A tryptophan on a short helix marks the binding site on the predicted DNA-binding transcriptional regulator AlpA from Nitrosomonadales. Around it lie serines, a leucine and proline patch, basic side chains and a loop bearing an asparagine.

Target sequence: MQLNIQTRTTTFLRLPKVREIAGGVASSTIWGWVKAGKFPKPIKLSENCTAWKAADVEAWAQDRIAASQDAEV

The starting design is a 72-residue minibinder: SEFEFIAAFRRAGEQEDAREIKRLLKLFLKNGMRSSRAKREFRNALLKFKEFIDENRELHEKMMAAMKRLAQ

This is the structural model for those sequences.
Amino acid sequence: MQLNIQTRTTTFLRLPKVREIAGGVASSTIWGWVKAGKFPKPIKLSENCTAWKAADVEAWAQDRIAASQDAEV
Amino acid sequence: SEFEFIAAFRRAGEQEDAREIKRLLKLFLKNGMRSSRAKREFRNALLKFKEFIDENRELHEKMMAAMKRLAQ
Repeated sequence: MQLNIQTRTTTFLRLPKVREIAGGVASSTIWGWVKAGKFPKPIKLSENCTAWKAADVEAWAQDRIAASQDAEV
Repeated sequence: SEFEFIAAFRRAGEQEDAREIKRLLKLFLKNGMRSSRAKREFRNALLKFKEFIDENRELHEKMMAAMKRLAQ
């Protein structure tokens, strides 16, 4: 999936949208990946607002696509 | 009381007060809860604010621990 919005401005994605992009996985899956270093770390936009830069999520998605294309399965 | 605790949690959830939610989750994990009705009501409150709680890694982890304890 290509997030074209990053070509214009910095865009922030909240967890529900990040989950959708990652294939509908549970919140605990995203946090587990972050803890394991397998998913980009979010930033705190405020005390009560955690979000991901769309460019970071896109880079992750492109890495996953590349890894799948290199697999012999 | 346990129900005053739950009322405080609901207010913190409505205000999206992550610091207060964290404090209240810590208290529950320390003290537990005895009343079956209170346990059901607290579980419902956790689920009501789950989306907000899930967006904070630390709160998410504490909520998961709280839900596990409520299932005992």

All structures and changes in binding described here are computational predictions, unconfirmed by measurement. Initially, binder residues D54, R57 and H60 meet the tryptophan, W31, while binder E55 lies against target R14, L15 and P16, and binder F52 against target N48. Each trial edits the best binder so far, called the template, and is compared with it.

## Trial 1: D54A

D54A yields a binder predicted to grip the target less firmly than the template. The aspartate rests against target S27 and hydrogen-bonds to it, with a backbone hydrogen bond to W31. Alanine lacks a polar side chain, which may explain the loss, but the variant cannot be placed reliably.

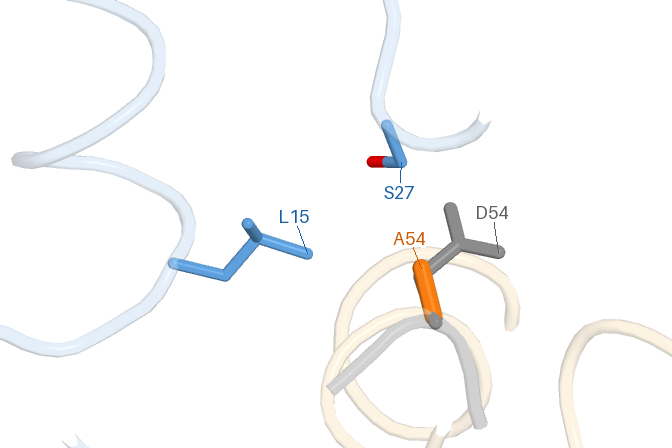
D54A beside target L15 and S27, with the old side chain in gray, the new in orange and target residues in blue. Only one of the repeated predictions is pictured each time, with dashes for its possible hydrogen bonds; only those that persist from model to model count as bonds in the text.

## Trial 2: E55I

For E55I, predicted binding is greatly weakened. The glutamate forms a salt bridge with target R14 and lies along L15 and P16. No dependable arrangement emerges for isoleucine, whose branched, uncharged side chain probably suits neither role.

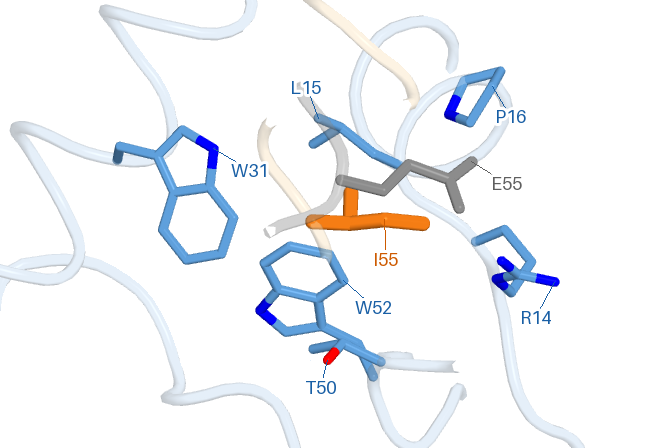
E55I with target R14, L15, P16, W31, T50 and W52.

## Trial 3: E16R

With E16R, modelled binding holds steady. This loop residue goes from grazing target N48 to making a backbone hydrogen bond with it, to no evident benefit. The template keeps E16.

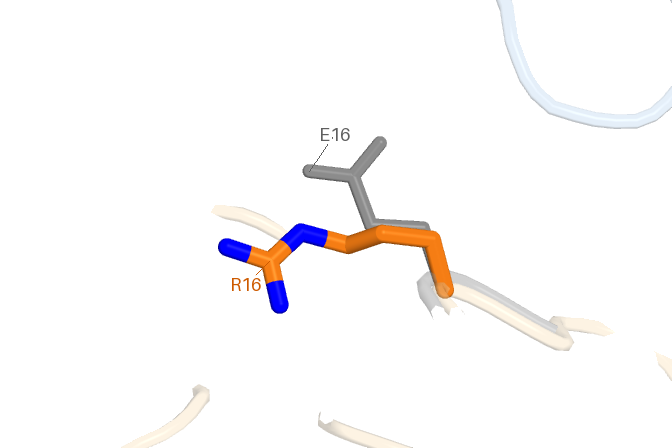
E16R, with no target residue near enough to draw.

## Trial 4: R57M

R57M yields a binder expected to hold the target more firmly. In helix 4, methionine lies against target W31 and K35 as arginine did, and binder E61 gains a salt bridge to K35. Removing a positive charge beside the lysine, while still covering the aromatic ring, plausibly accounts for the gain. M57 enters the template.

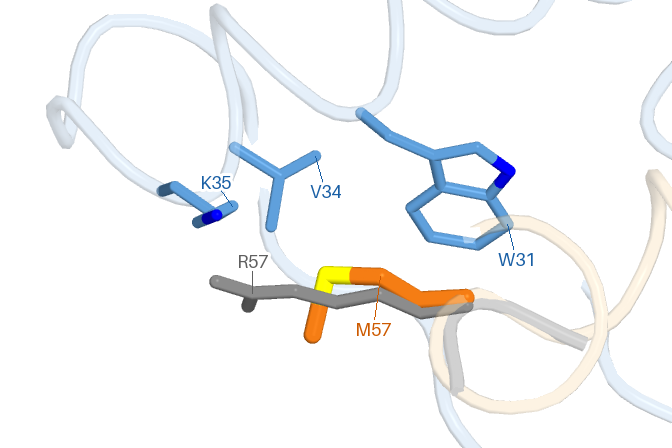
R57M with target W31, V34 and K35.

## Trial 5: E16D

For E16D, predicted binding is essentially unchanged. In the current template, E16 already has a backbone hydrogen bond to target N48, and aspartate preserves it, as expected if side-chain length matters little here. The edit is not retained.

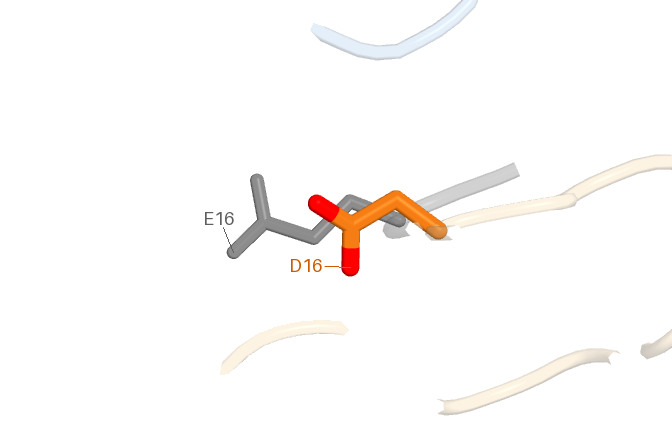
E16D, with no target residue within drawing range.

## Trial 6: E55D

With E55D, computed binding deteriorates sharply, and the binder has no reliable placement. Aspartate keeps the charge but is one methylene shorter. This suggests that glutamate's length is needed to reach target R14 while lying across L15 and P16.

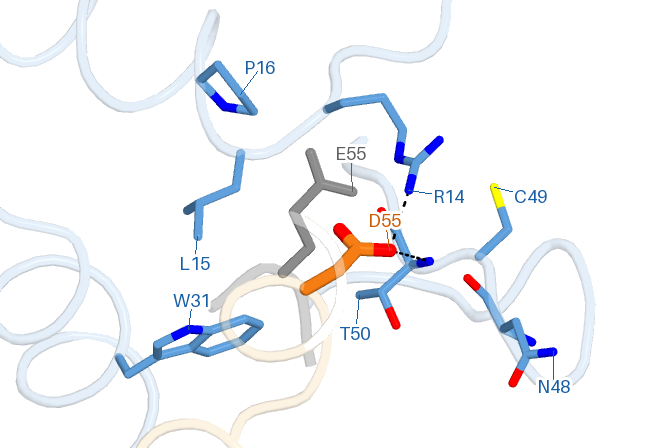
E55D with target residues including R14, L15, P16 and W31.

## Trial 7: A18V

A18V gives a firmer predicted grip and is carried forward. Both residues, in helix 2, sit against target N48 and make a backbone hydrogen bond to it. The larger valine may fit more snugly, although the unchanged contacts do not establish a cause.

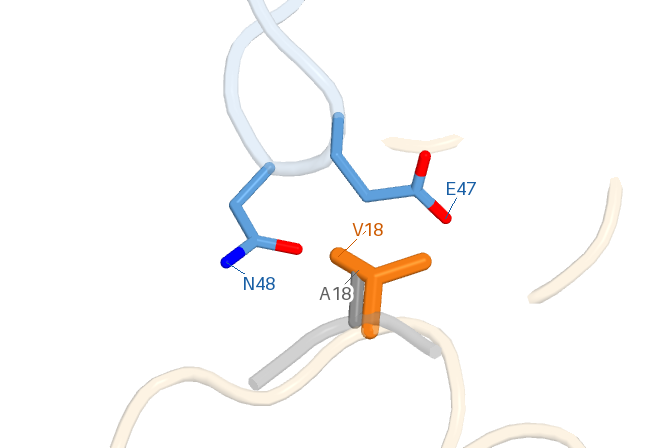
A18V with target E47 and N48.

## Trial 8: E55Y

For E55Y, the prediction is much weaker binding, with no trustworthy model of the complex. Tyrosine cannot reproduce the salt bridge to target R14, and its rigid ring may be too bulky for the space beside L15 and P16.

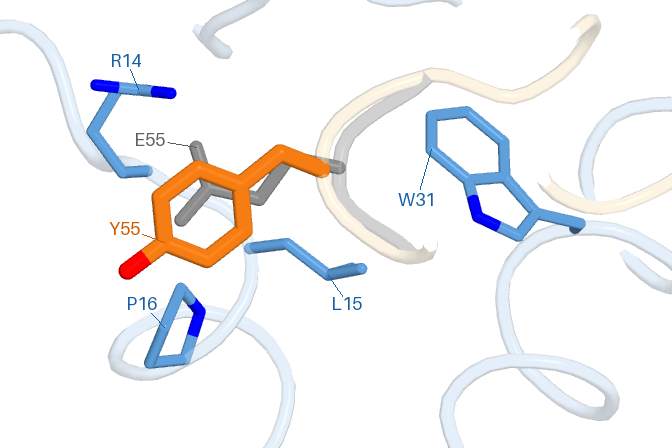
E55Y with target R14, L15, P16 and W31.

## Trial 9: D54F

With D54F, modelled binding declines. Phenylalanine still touches target S27 and keeps the backbone bond to W31, but loses the hydrogen bond to the serine. Binder H60 also parts from S27, and binder E51 from target P16, which it touches in the template. Nonpolar bulk seems a poor substitute for the polar interaction.

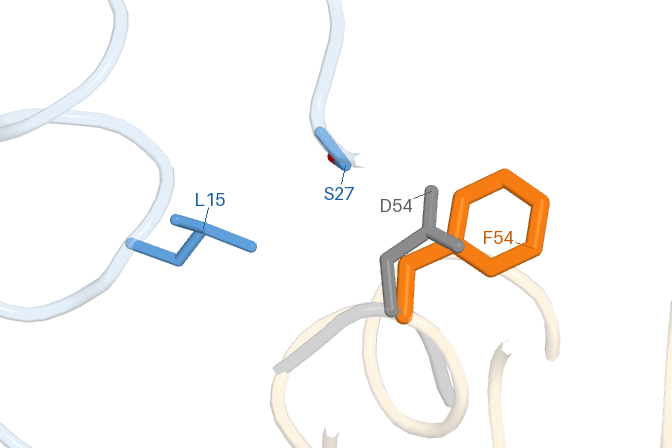
D54F with target L15 and S27.

## Trial 10: E55M

E55M yields a binder predicted to hold less tightly. Methionine retains contact with target R14, L15 and P16 but forms no salt bridge. Its long, flexible chain apparently preserves the fit, leaving the missing charge as the likely cost.

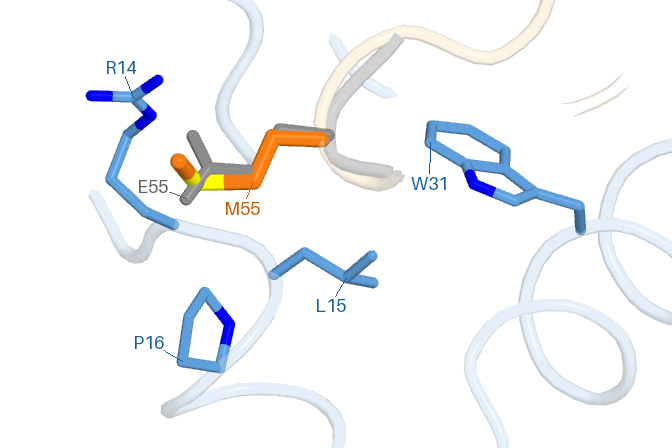
E55M with target R14, L15, P16 and W31.

## Trial 11: N56Q

For N56Q, computed binding is far weaker, and the variant's placement is uncertain. The asparagine only brushes target W31, so its contacts do not explain the loss. It sits in the loop between binder helices 3 and 4, where it may help set their geometry.

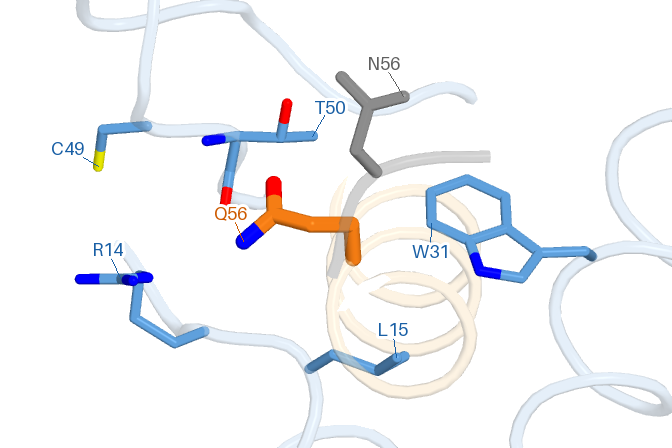
N56Q, superimposed on the template's pose, with target R14, L15, W31, C49 and T50.

## Trial 12: E55Q

With E55Q, predicted binding deteriorates. Glutamine stays against target L15 and P16, but a hydrogen bond to R14 replaces the salt bridge. Because glutamine nearly matches glutamate in shape, the result points to a contribution from the charge itself.

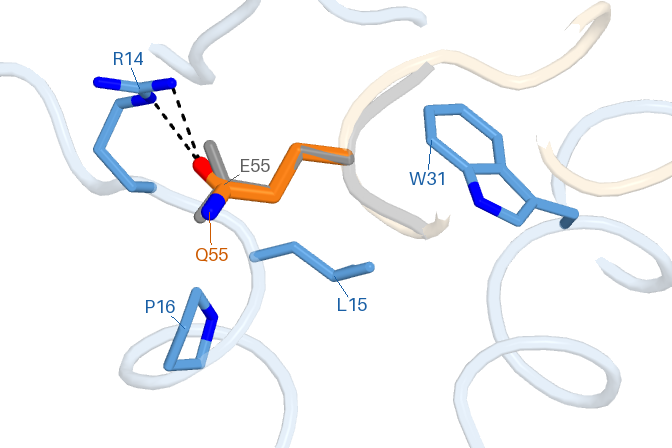
E55Q with target R14, L15, P16 and W31.

## Trial 13: E55N

E55N gives a much looser predicted grip and no dependable bound structure. Asparagine lacks both the charge that pairs with target R14 and the length of glutamate. Its larger penalty relative to glutamine again suggests that reach matters.

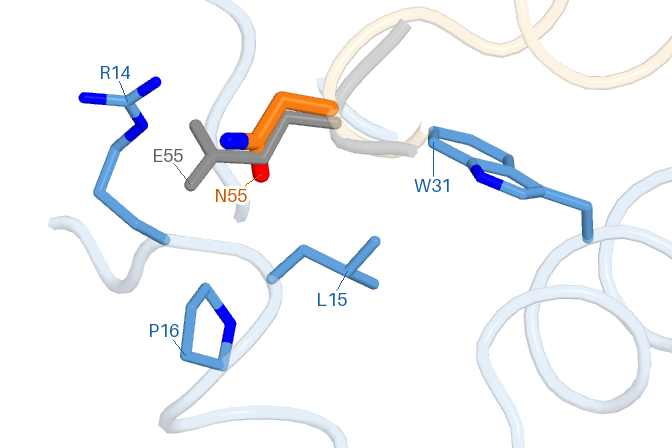
E55N with target R14, L15, P16 and W31.

## Trial 14: D54A

For D54A, now on a template carrying M57 and V18, predicted binding is again weakened. The backbone bond to target W31 survives, but alanine makes no contact with S27. Binder E51 and H60 also lose touch with target P16 and S27 respectively, so the aspartate may help seat nearby residues.

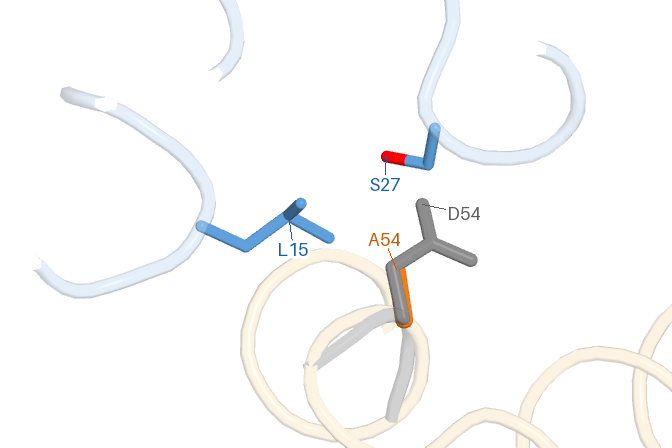
D54A with target L15 and S27.

## Trial 15: H60R

With H60R, modelled binding falls steeply. Histidine, in helix 4, nestles against target S27, S28 and W31, whereas arginine touches only S28. The salt bridge from binder E61 to target K35 also disappears. A compact ring probably fits this corner better than a long, charged chain.

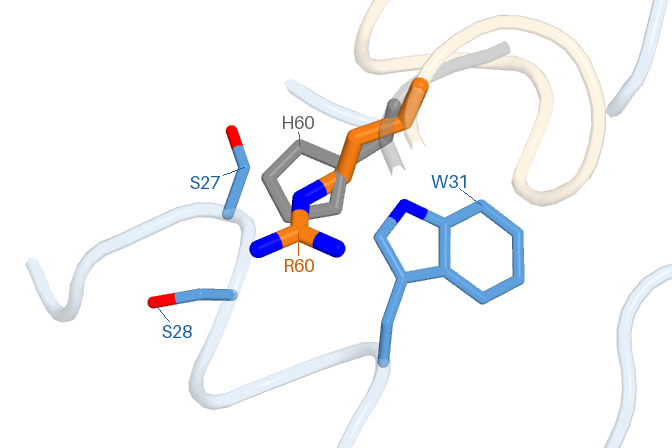
H60R with target S27, S28 and W31.

## Trial 16: D54H

D54H yields a binder expected to grip less firmly. Histidine keeps the contact with target S27 and the backbone bond to W31 but, although polar, does not hydrogen-bond to the serine. Aspartate's small carboxylate seems better placed to do so.

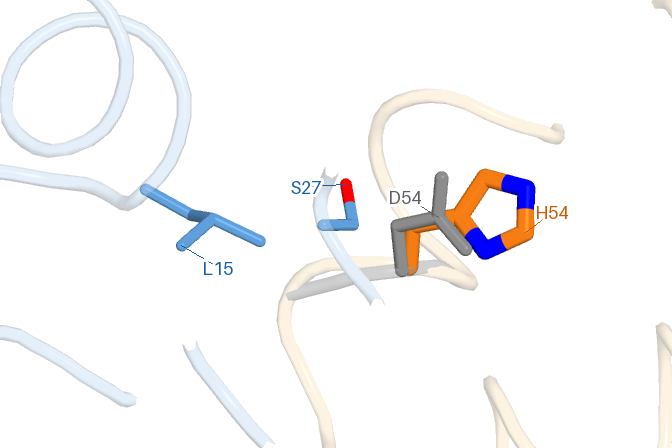
D54H with target L15 and S27.

## Trial 17: D17S

For D17S, predicted binding is improved, and the edit joins the template. Either residue at this loop position only skims target N48, and binder E16 loses its backbone bond to that asparagine. The contacts therefore leave the gain unexplained.

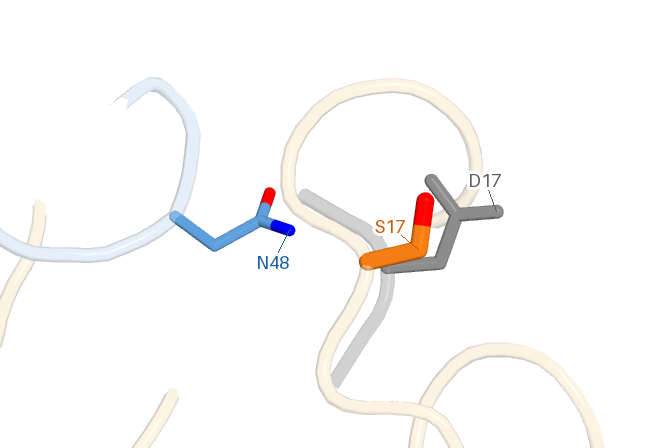
D17S with target N48.

## The resulting design

The best design combines D17S, A18V and R57M, and is predicted to bind far better than the starting design, with a confidently modelled interface.

Final sequence: SEFEFIAAFRRAGEQESVREIKRLLKLFLKNGMRSSRAKREFRNALLKFKEFIDENMELHEKMMAAMKRLAQ

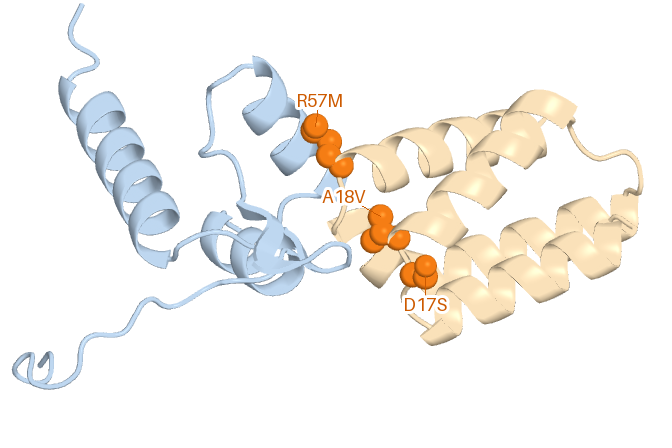
The final complex, with the target in pale blue, the binder in pale orange and the side chains changed by D17S, A18V and R57M as orange spheres.

## What the target asks of a binder

The predictions favor an interface carried by binder helices 3 and 4. Position 55 is best served by glutamate, which appears to supply both the reach and the charge for target R14. Long, neutral methionine and glutamine lose ground, and shorter, beta-branched or aromatic replacements lose much more. Position 54 favors aspartate, hydrogen-bonded to target S27, over alanine or either ring tested.

Around target W31, the models prefer histidine at binder position 60 and methionine at 57, with arginine to be avoided at both and binder E61 paired with target K35. The connecting N56 is best preserved, since even glutamine is poorly tolerated.

Near target N48, the predictions favor valine at binder position 18 and serine at 17, for reasons the contacts do not reveal, while position 16 accepts either charge.